Editing a minibinder against a GAF domain from Paenibacillus athensensis

The target is a GAF domain-containing protein from Paenibacillus athensensis, and the sequence used here may be just one domain of it. The site spans loops and helices, where charged side chains lie beside hydrophobic ones. The binder is a minibinder of 81 residues. Nothing here is measured in a lab: every structure is computed, and every outcome is judged from the predicted interface.

Target sequence: MSTDRQGGSVMDSFEAQLLGELERLRVETGSDVAAYAAPARRSPLWGWVRVAGEVGRRFVRMAVQPGRGLVGAALRTGRAVVLDRHRDAADLRREDAALLLTERLIAAAAAPVLRDGHAVGLLLLASRRERDYGVDDVRLLTESALRLGETSVAGTM

Starting binder sequence: MTKELEVKGENFTAKLKVGEYIRLEGYLEKGPAYFNPADLEEAFEAVEDAVEILVELGSASEEEAKETEEKLKKAAKEFLQ

Computed backbone of the complex, before any changes:
């Protein structure tokens, strides 16, 4: 997996597009964090490839389980999923709690990035303020996921 | 061949597994936390992160966290050398 610790090498086309999409999403949706996860090499867990917004080292180093929580719901359904305090069970929030609470994130939405019908990545939006991710936010998230899927080759991290 | 260590506390279970890849996971009252370090150095960092999370989320005392960290780091060193 390519990581951008210092940015001393030329990023490939997908990673440059990804950085731009994440920053745009974060600003346009008013989110504190926009992040992209992809499958880790030789592991059933997924890792964070790029993160826009301020997060600590622990968030970046944590992995996600593609079968669990908000991420799992998005990957399983092939659709964007919002963490809705009125509809989602405490179990779903509990499944995401370690990841989100370590950064004091309390609102989130996720969408899968699909290529030829297969999930190659996952976009996450999250906020530290209480808010609702609405239809306009979900549209922006989904449109970004579609653009990334159209140009993506399932990359290594 | 897979090597495993499980460390149980009063309100958490931490598991280190080393085989084709390294997996560190914690089962907390507030849900699971996962790490997939690539080597021994990253495993030490993941263990430090995991025990910090245990304390911050109220699942481990500082004393339990220190003991857990020592056990997991010792195991990581043994499993990966």
């Amino acid at each position: 997996m390519s990581t951008d610790r210092q940015g001393g090498s030329v990023m490939d086309s997908f990673e440059a597009q990804l950085l731009g999409e994440l920053e745009r999403l974060r600003v346009e949706t008013g989110s504190d964090v926009a992040a992209y996860a992809a499958p880790a090499r030789r592991s059933p867990l997924w890792g964070w490839v790029r993160v826009a917004g301020e997060v600590g080292r622990r968030f970046v180093r944590m992995a996600v389980q593609p079968g669990r929580g908000l991420v799992g719901a998005a990957l399983r359904t092939g659709r964007a999923v919002v963490l809705d305090r009125h509809r989602d069970a405490a179990d779903l929030r509990r499944e995401d709690a370690a990841l989100l609470l370590t950064e004091r994130l309390i609102a989130a939405a996720a969408a899968p990035v699909l290529r030829d019908g297969h999930a190659v990545g996952l976009l996450l939006l999250a906020s530290r303020r209480e808010r609702d991710y609405g239809v306009d936010d979900v549209r922006l998230l989904t449109e970004s996921a579609l653009r990334l899927g159209e140009t993506s080759v399932a990359g290594t991290m | 061949m897979t090597k495993e260590l499980e460390v149980k506390g009063e309100n958490f279970t931490a598991k280190l597994k080393v085989g084709e890849y390294i997996r560190l996971e914690g089962y907390l009252e507030k849900g699971p936390a996962y790490f997939n370090p690539a080597d021994l150095e990253e495993a030490f960092e993941a263990v430090e992160d995991a025990v910090e999370i245990l304390v911050e989320l109220g699942s481990a005392s500082e004393e339990e966290a220190k003991e857990t960290e020592e056990k997991l780091k010792k195991a990581a060193k043994e499993f990966l050398q």

At the start, the binder's Tyr21, Arg23, Tyr34 and Asn36 meet a target loop running through Ser43, Pro44 and Leu45. The binder's fourth strand also reaches the target's Met62, Ala63, Gln65 and Glu95. The binder's first helix presents Glu45, Asp49, Glu52 and Glu56 to the target's Arg58 and Arg61, with the hydrophobic Ile53 and Leu57 on the same helix. Each step edits the binder and is compared with the working design, the best one up to that point.

What happens when Glu29 is changed to Tyr? This binder loop residue only grazes the target's Arg94. The variant scores far below the working design and is set aside. Tyr29 grazes Arg94 too, and the binder's Tyr34 gains a hydrogen bond to the target's Gln65. These contacts do not explain the drop, though losing a negative charge near an arginine may contribute.

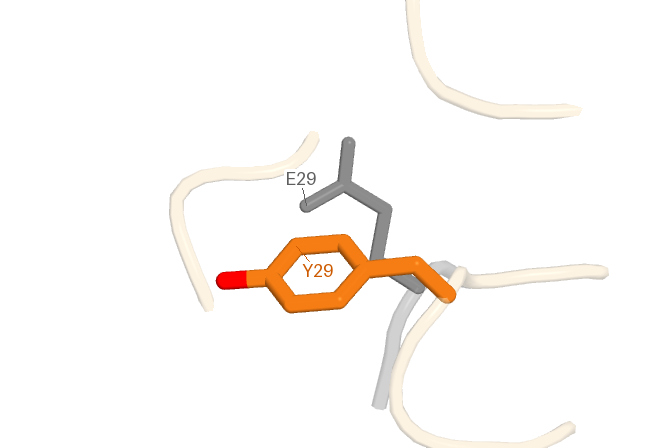
Glu29 to Tyr, with no target residue near enough to draw; in the close-ups the old side chain is gray, the new one orange and target residues blue. The close-ups each come from a single predicted structure, whose polar contacts are dashed; the text goes by what most predictions agree on, which may be fewer bonds.

How does Asn36 to Ile fare? On the binder's fourth strand, Asn36 hydrogen-bonds to the target's Ser43 and rests against its Leu45. The edit is predicted to be strongly deleterious, and the binder can no longer be placed reliably on the target. Isoleucine cannot form a side-chain hydrogen bond, so this spot probably needs a polar group despite the leucine next door.

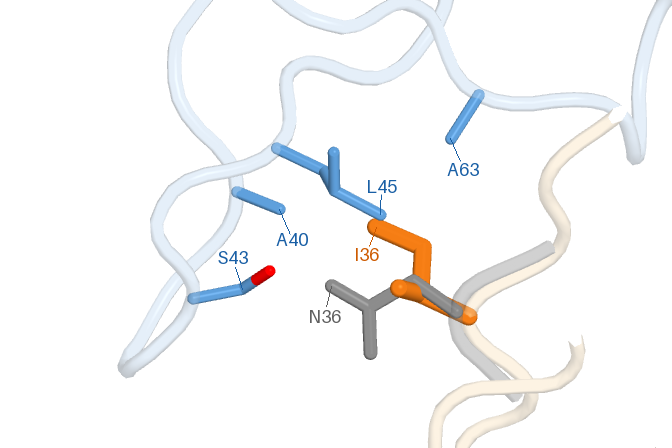
Asn36 to Ile, with the target's Ala40, Ser43, Leu45 and Ala63.

What does Tyr34 to Leu do? Tyr34, on the same strand, lies against the target's Leu45, Ala63 and Gln65, and its backbone hydrogen-bonds to that of Ala63. The edit is predicted to be neutral, so tyrosine stays. Leu34 keeps all of these contacts, while the binder's Phe35 picks up the target's Arg61 and its Asn36 slips off Leu45. The ring seems dispensable, plausibly because leucine supplies similar packing and a backbone bond needs no particular side chain.

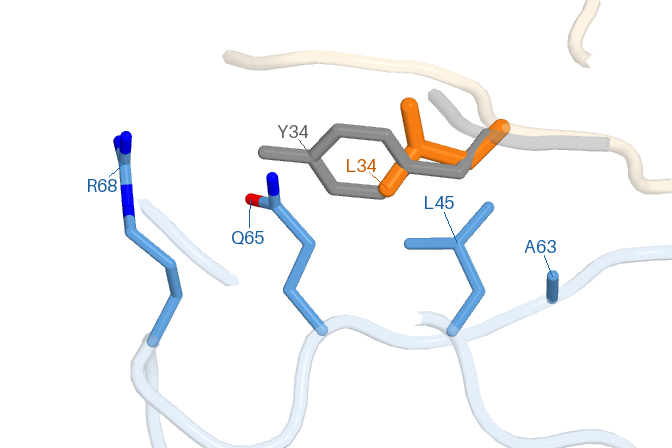
Tyr34 to Leu, with the target's Leu45, Ala63, Gln65 and Arg68.

And the same exchange in a loop, Tyr21 to Leu? The binder's Tyr21 sits against the target's Ser43 and Pro44. The result is a much poorer predicted binder, with no dependable position on the target. Aromatic rings stack well against proline, and the smaller leucine likely cannot replace that broad, flat surface. The same exchange can thus matter very differently at different positions.

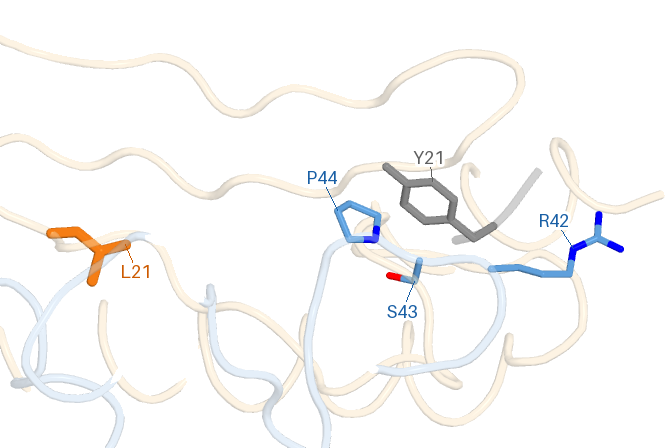
Tyr21 to Leu, overlaid on the working design's pose, with the target's Arg42, Ser43 and Pro44.

What comes of Glu52 to Val? From the binder's first helix, Glu52 forms a salt bridge with the target's Arg58. This variant falls far below the working design, and its placement becomes uncertain. Valine has no charge to offer the arginine and is also a weak helix former. The lost salt bridge is the likeliest cause, even with other acidic residues nearby.

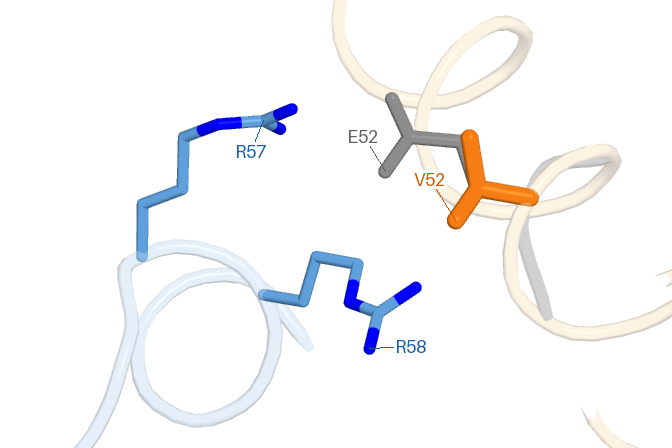
Glu52 to Val, overlaid on the working design's pose, with the target's Arg57 and Arg58.

Does Arg23 to Leu make a difference? Arg23, on the binder's third strand, leans on the target's Leu45. The variant scores about level with the working design and is not kept. Leu23 only brushes Leu45, and the binder's Asn36 loses its packing there. The positive charge appears unnecessary, but leucine makes little use of the hydrophobic neighbour.

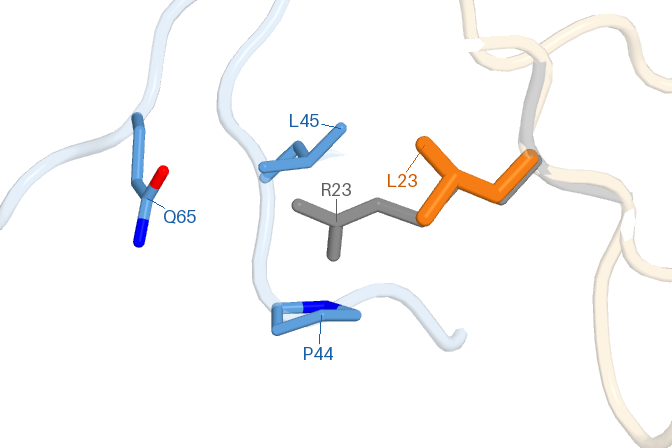
Arg23 to Leu, with the target's Pro44, Leu45 and Gln65.

How do Glu20 to Asp and Glu52 to Lys work together? The binder's Glu20, in a loop, has a glancing contact with the target's Arg42, while Glu52 holds its salt bridge to Arg58. The pair makes a poorer predicted binder. Asp20 has no lasting contact with the target, and Lys52 merely skims Arg58. Putting a positive charge beside arginine is a plausible cause, although the shorter side chain at position 20 may share the blame.

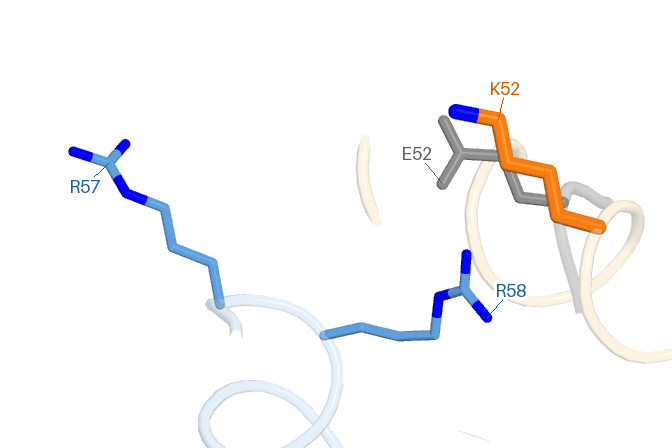
Glu52 to Lys, with the target's Arg57 and Arg58.

What about Arg23 to Lys with Ile53 to Gly? The binder's Arg23 contacts the target's Leu45, and Ile53, on the first helix, nestles against the target's Arg58 and Met62. Together the edits are predicted to be highly deleterious, leaving no trustworthy model of the complex. Lysine is a conservative replacement, whereas glycine removes a hydrophobic side chain and tends to loosen a helix. Suspicion falls on position 53, but this step cannot separate the two.

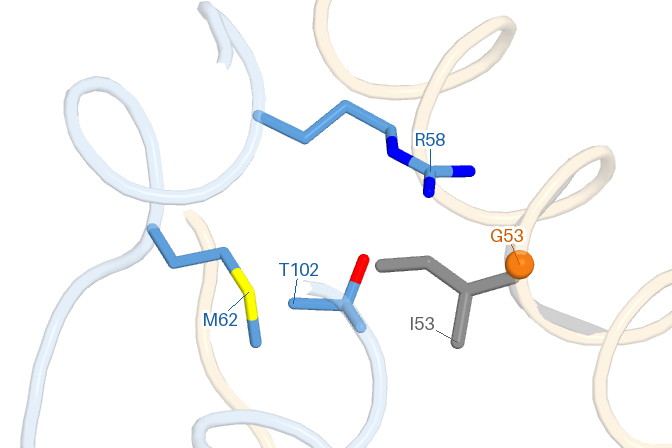
Ile53 to Gly, overlaid on the working design's pose, with the target's Arg58, Met62 and Thr102.

Where does Asn36 to Asp lead? The binder's amide, which bonds to the target's Ser43 and touches Leu45, becomes an acid of nearly the same shape. The variant scores well below the working design, a large loss. Asp36 keeps the hydrogen bond to Ser43 but no longer packs against Leu45. That packing also vanished in neutral steps, so the cost more likely comes from placing a charge in a partly hydrophobic spot. Taken with the isoleucine result, this suggests a need for a polar, uncharged side chain.

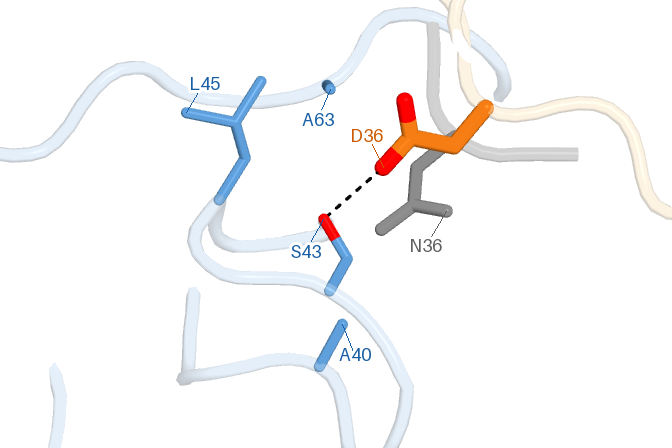
Asn36 to Asp, with the target's Ala40, Ser43, Leu45 and Ala63.

What follows from Arg23 to Thr plus Glu52 to Arg? These edits replace binder residues that meet the target's Leu45 and Arg58, respectively. The combination is a far poorer predicted binder and finds no convincing pose. Arg52 would be expected to repel Arg58, which fits the decline of every variant lacking the acid there. The part played by Thr23 remains unknown.

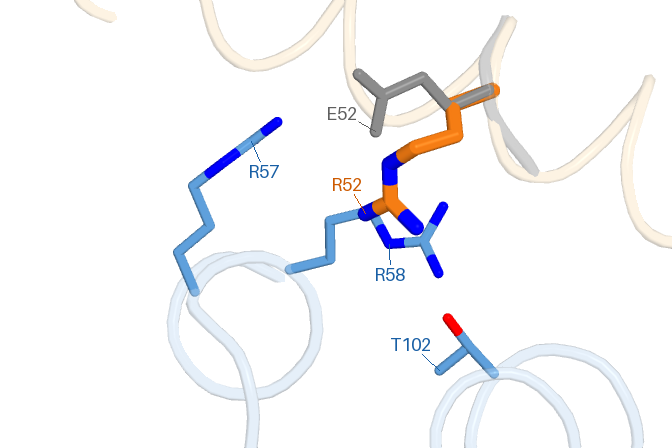
Glu52 to Arg, overlaid on the working design's pose, with the target's Arg57, Arg58 and Thr102.

What is the effect of Pro37 to Ile together with Ala50 to Leu? Pro37 lies on the binder's fourth strand and Ala50 on its first helix, and neither is in regular contact with the target. The pair scores above the working design, and both edits are carried forward. Neither new side chain makes a lasting target contact, but the binder's Ile53 now also reaches the target's Thr102. The larger hydrophobic residues may improve the binder's own packing and adjust how its helix is presented. Neither edit can be credited alone.

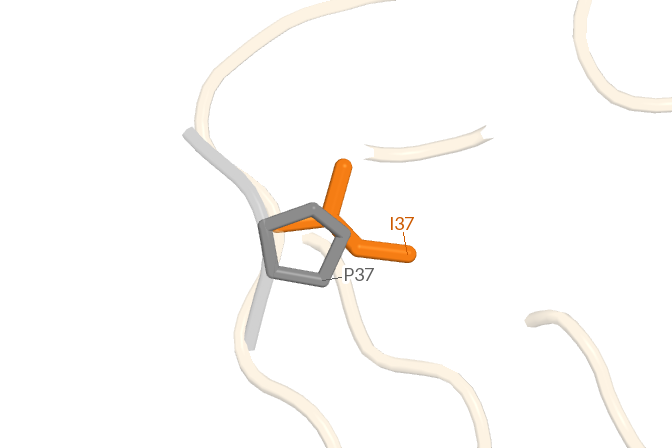
Pro37 to Ile, with no target residue close enough to be shown.

How does the new working design respond to Ile53 to Asp? The binder's Ile53 now lies against the target's Arg58, Met62 and Thr102. The edit is predicted to be severely deleterious, and the binder's position is left in doubt. An acid might seem a natural partner for Arg58, but this position also faces methionine. It probably needs hydrophobic bulk, which the earlier glycine lacked as well.

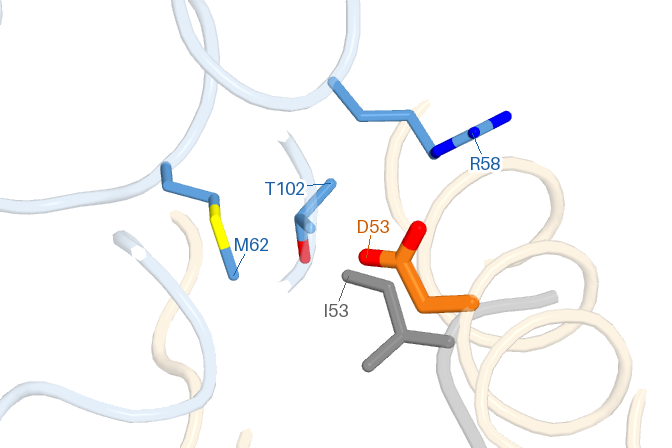
Ile53 to Asp, with the target's Arg58, Met62 and Thr102.

What does Leu57 to Gly bring? Farther along the binder's first helix, Leu57 touches the target's Ala98. The predicted effect is neutral, and leucine is retained. Gly57 makes no consistent contact with the target, and the binder's Ile53 loses touch with Thr102. This edge of the interface seems to contribute little, which also suggests that the Thr102 contact alone does not account for the earlier gain.

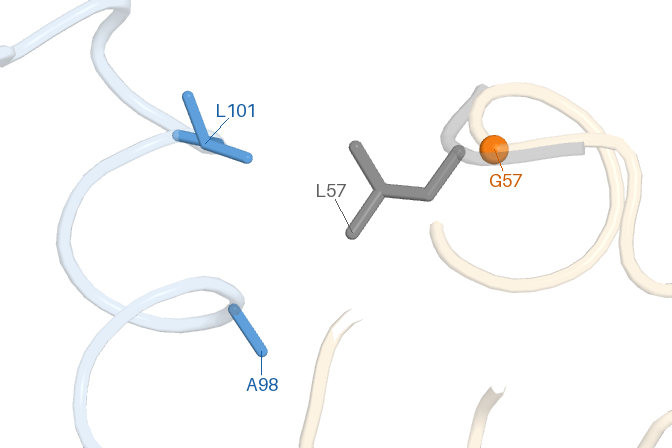
Leu57 to Gly, with the target's Ala98 and Leu101.

How does Phe35 to Ile turn out? Phe35, on the binder's fourth strand, presses against the target's Met62. The variant is a much poorer predicted binder. Ile35 touches both Arg61 and Met62, and the binder's Leu57 gains the target's Leu101, but Ile53 comes away from Met62 and Asn36 from Leu45. Aromatic rings pair well with methionine, and this one may also hold its neighbours in place. New contacts do not necessarily make a better fit.

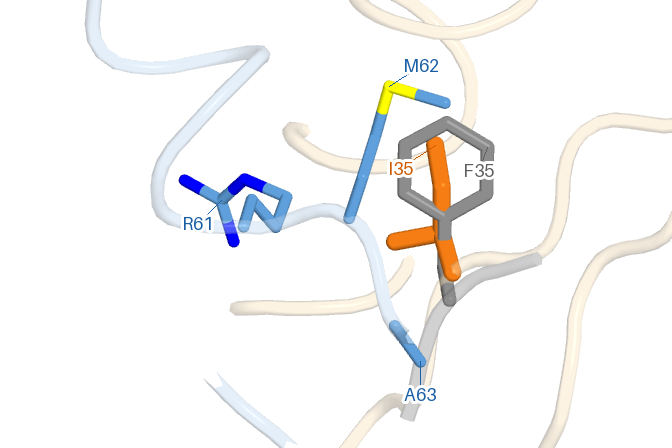
Phe35 to Ile, with the target's Arg61, Met62 and Ala63.

What happens with Arg23 to Ile? The binder still has its original arginine here, resting on the target's Leu45. This edit is predicted to be beneficial and joins the working design. Ile23 keeps the packing against Leu45, and the binder's Leu57 gains contact with the target's Leu101. Isoleucine is hydrophobic and branches close to the backbone, which suits a strand. Since leucine was neutral and only brushed Leu45, shape probably matters as well as hydrophobicity.

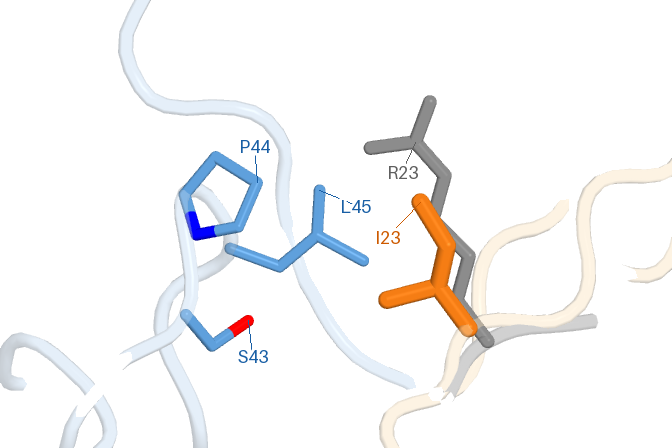
Arg23 to Ile, with the target's Ser43, Pro44 and Leu45.

And Glu45 to Ile? Glu45, on the binder's first helix, lies against the target's Arg61 without forming a salt bridge. The variant is a better predicted binder and becomes the working design. Ile45 also packs against Arg61, while the binder's Leu57 shifts from the target's Leu101 to Thr102. Arginine has a hydrocarbon stem that isoleucine may cover well, and the binder's Asp49 already pairs with the charged tip. Unlike Glu52, this acid seems to have served mainly as packing surface.

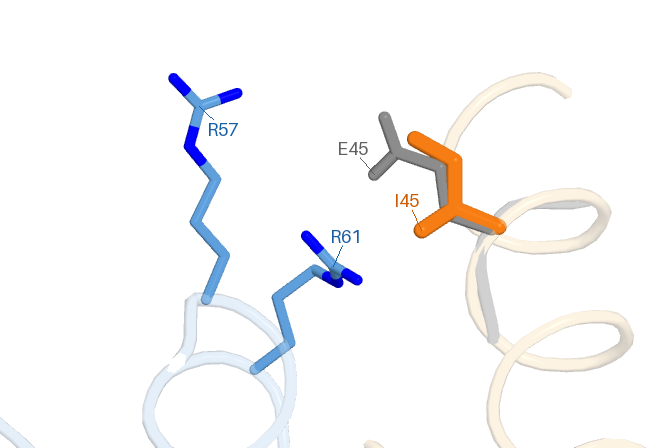
Glu45 to Ile, with the target's Arg57 and Arg61.

What results from Glu29 to Val combined with Ile53 to Asp? The binder's Glu29 lightly touches the target's Arg94, and Ile53 packs against Arg58, Met62 and Thr102. The pair scores far below the working design and is dropped. Val29 still grazes Arg94, while Asp53 trades the packing for a salt bridge to Arg58. Elsewhere, the binder's Ile23 gains the target's Pro44, Glu52 adds packing against Arg58, and Leu57 moves from Thr102 to Leu101. The new salt bridge apparently cannot replace hydrophobic contact, in line with Asp53 on its own, though losing Glu29 may also be costly.

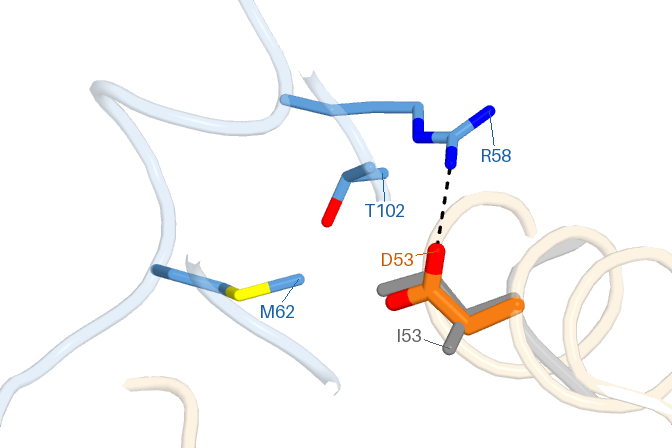
Ile53 to Asp, with the target's Arg58, Met62 and Thr102.

The best design overall carries Arg23 to Ile, Pro37 to Ile, Glu45 to Ile and Ala50 to Leu. It is a far better predicted binder than the starting design, and its interface is modelled with confidence. In that model the binder's Tyr34 also hydrogen-bonds to the target's Arg68.

Final binder sequence: MTKELEVKGENFTAKLKVGEYIILEGYLEKGPAYFNIADLEEAFIAVEDLVEILVELGSASEEEAKETEEKLKKAAKEFLQ

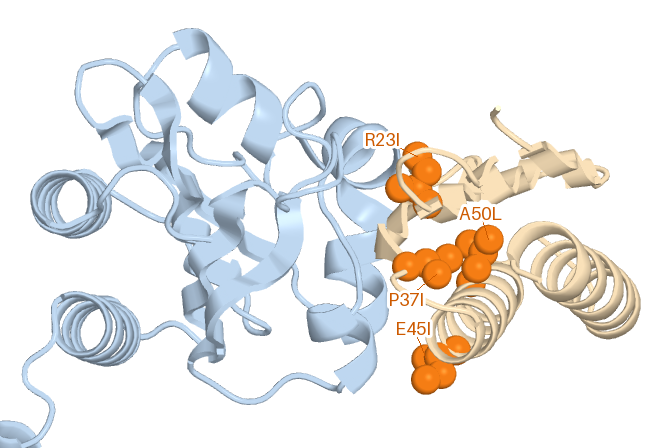
The whole final complex, with the target pale blue, the binder pale orange and the side chains that differ from the start as orange spheres.

So what does this target want from a binder? Along the target's Ser43, Pro44 and Leu45, the predictions favor an aromatic ring at binder position 21, isoleucine at 23 and a polar, uncharged asparagine at 36. Around the target's Met62 they favor phenylalanine at 35 and hydrophobic bulk at 53. Facing the target's arginines, they favor an acid at 52 to pair with Arg58 and isoleucine at 45 to lie along Arg61. The binder's Asp49 and Glu56 also form salt bridges here, but were never edited. Behind the interface, Ile37 and Leu50 are favored as a pair.

Binder position 34 tolerates leucine, with its backbone bond intact, and position 57 tolerates even glycine. The predictions argue against replacing the rings at 21 and 35 with aliphatic side chains, putting an acid at 36 or 53, making 36 hydrophobic, or removing or reversing the charge at 52. They also favor leaving Glu29 in place, although its faint contact with the target does not show why.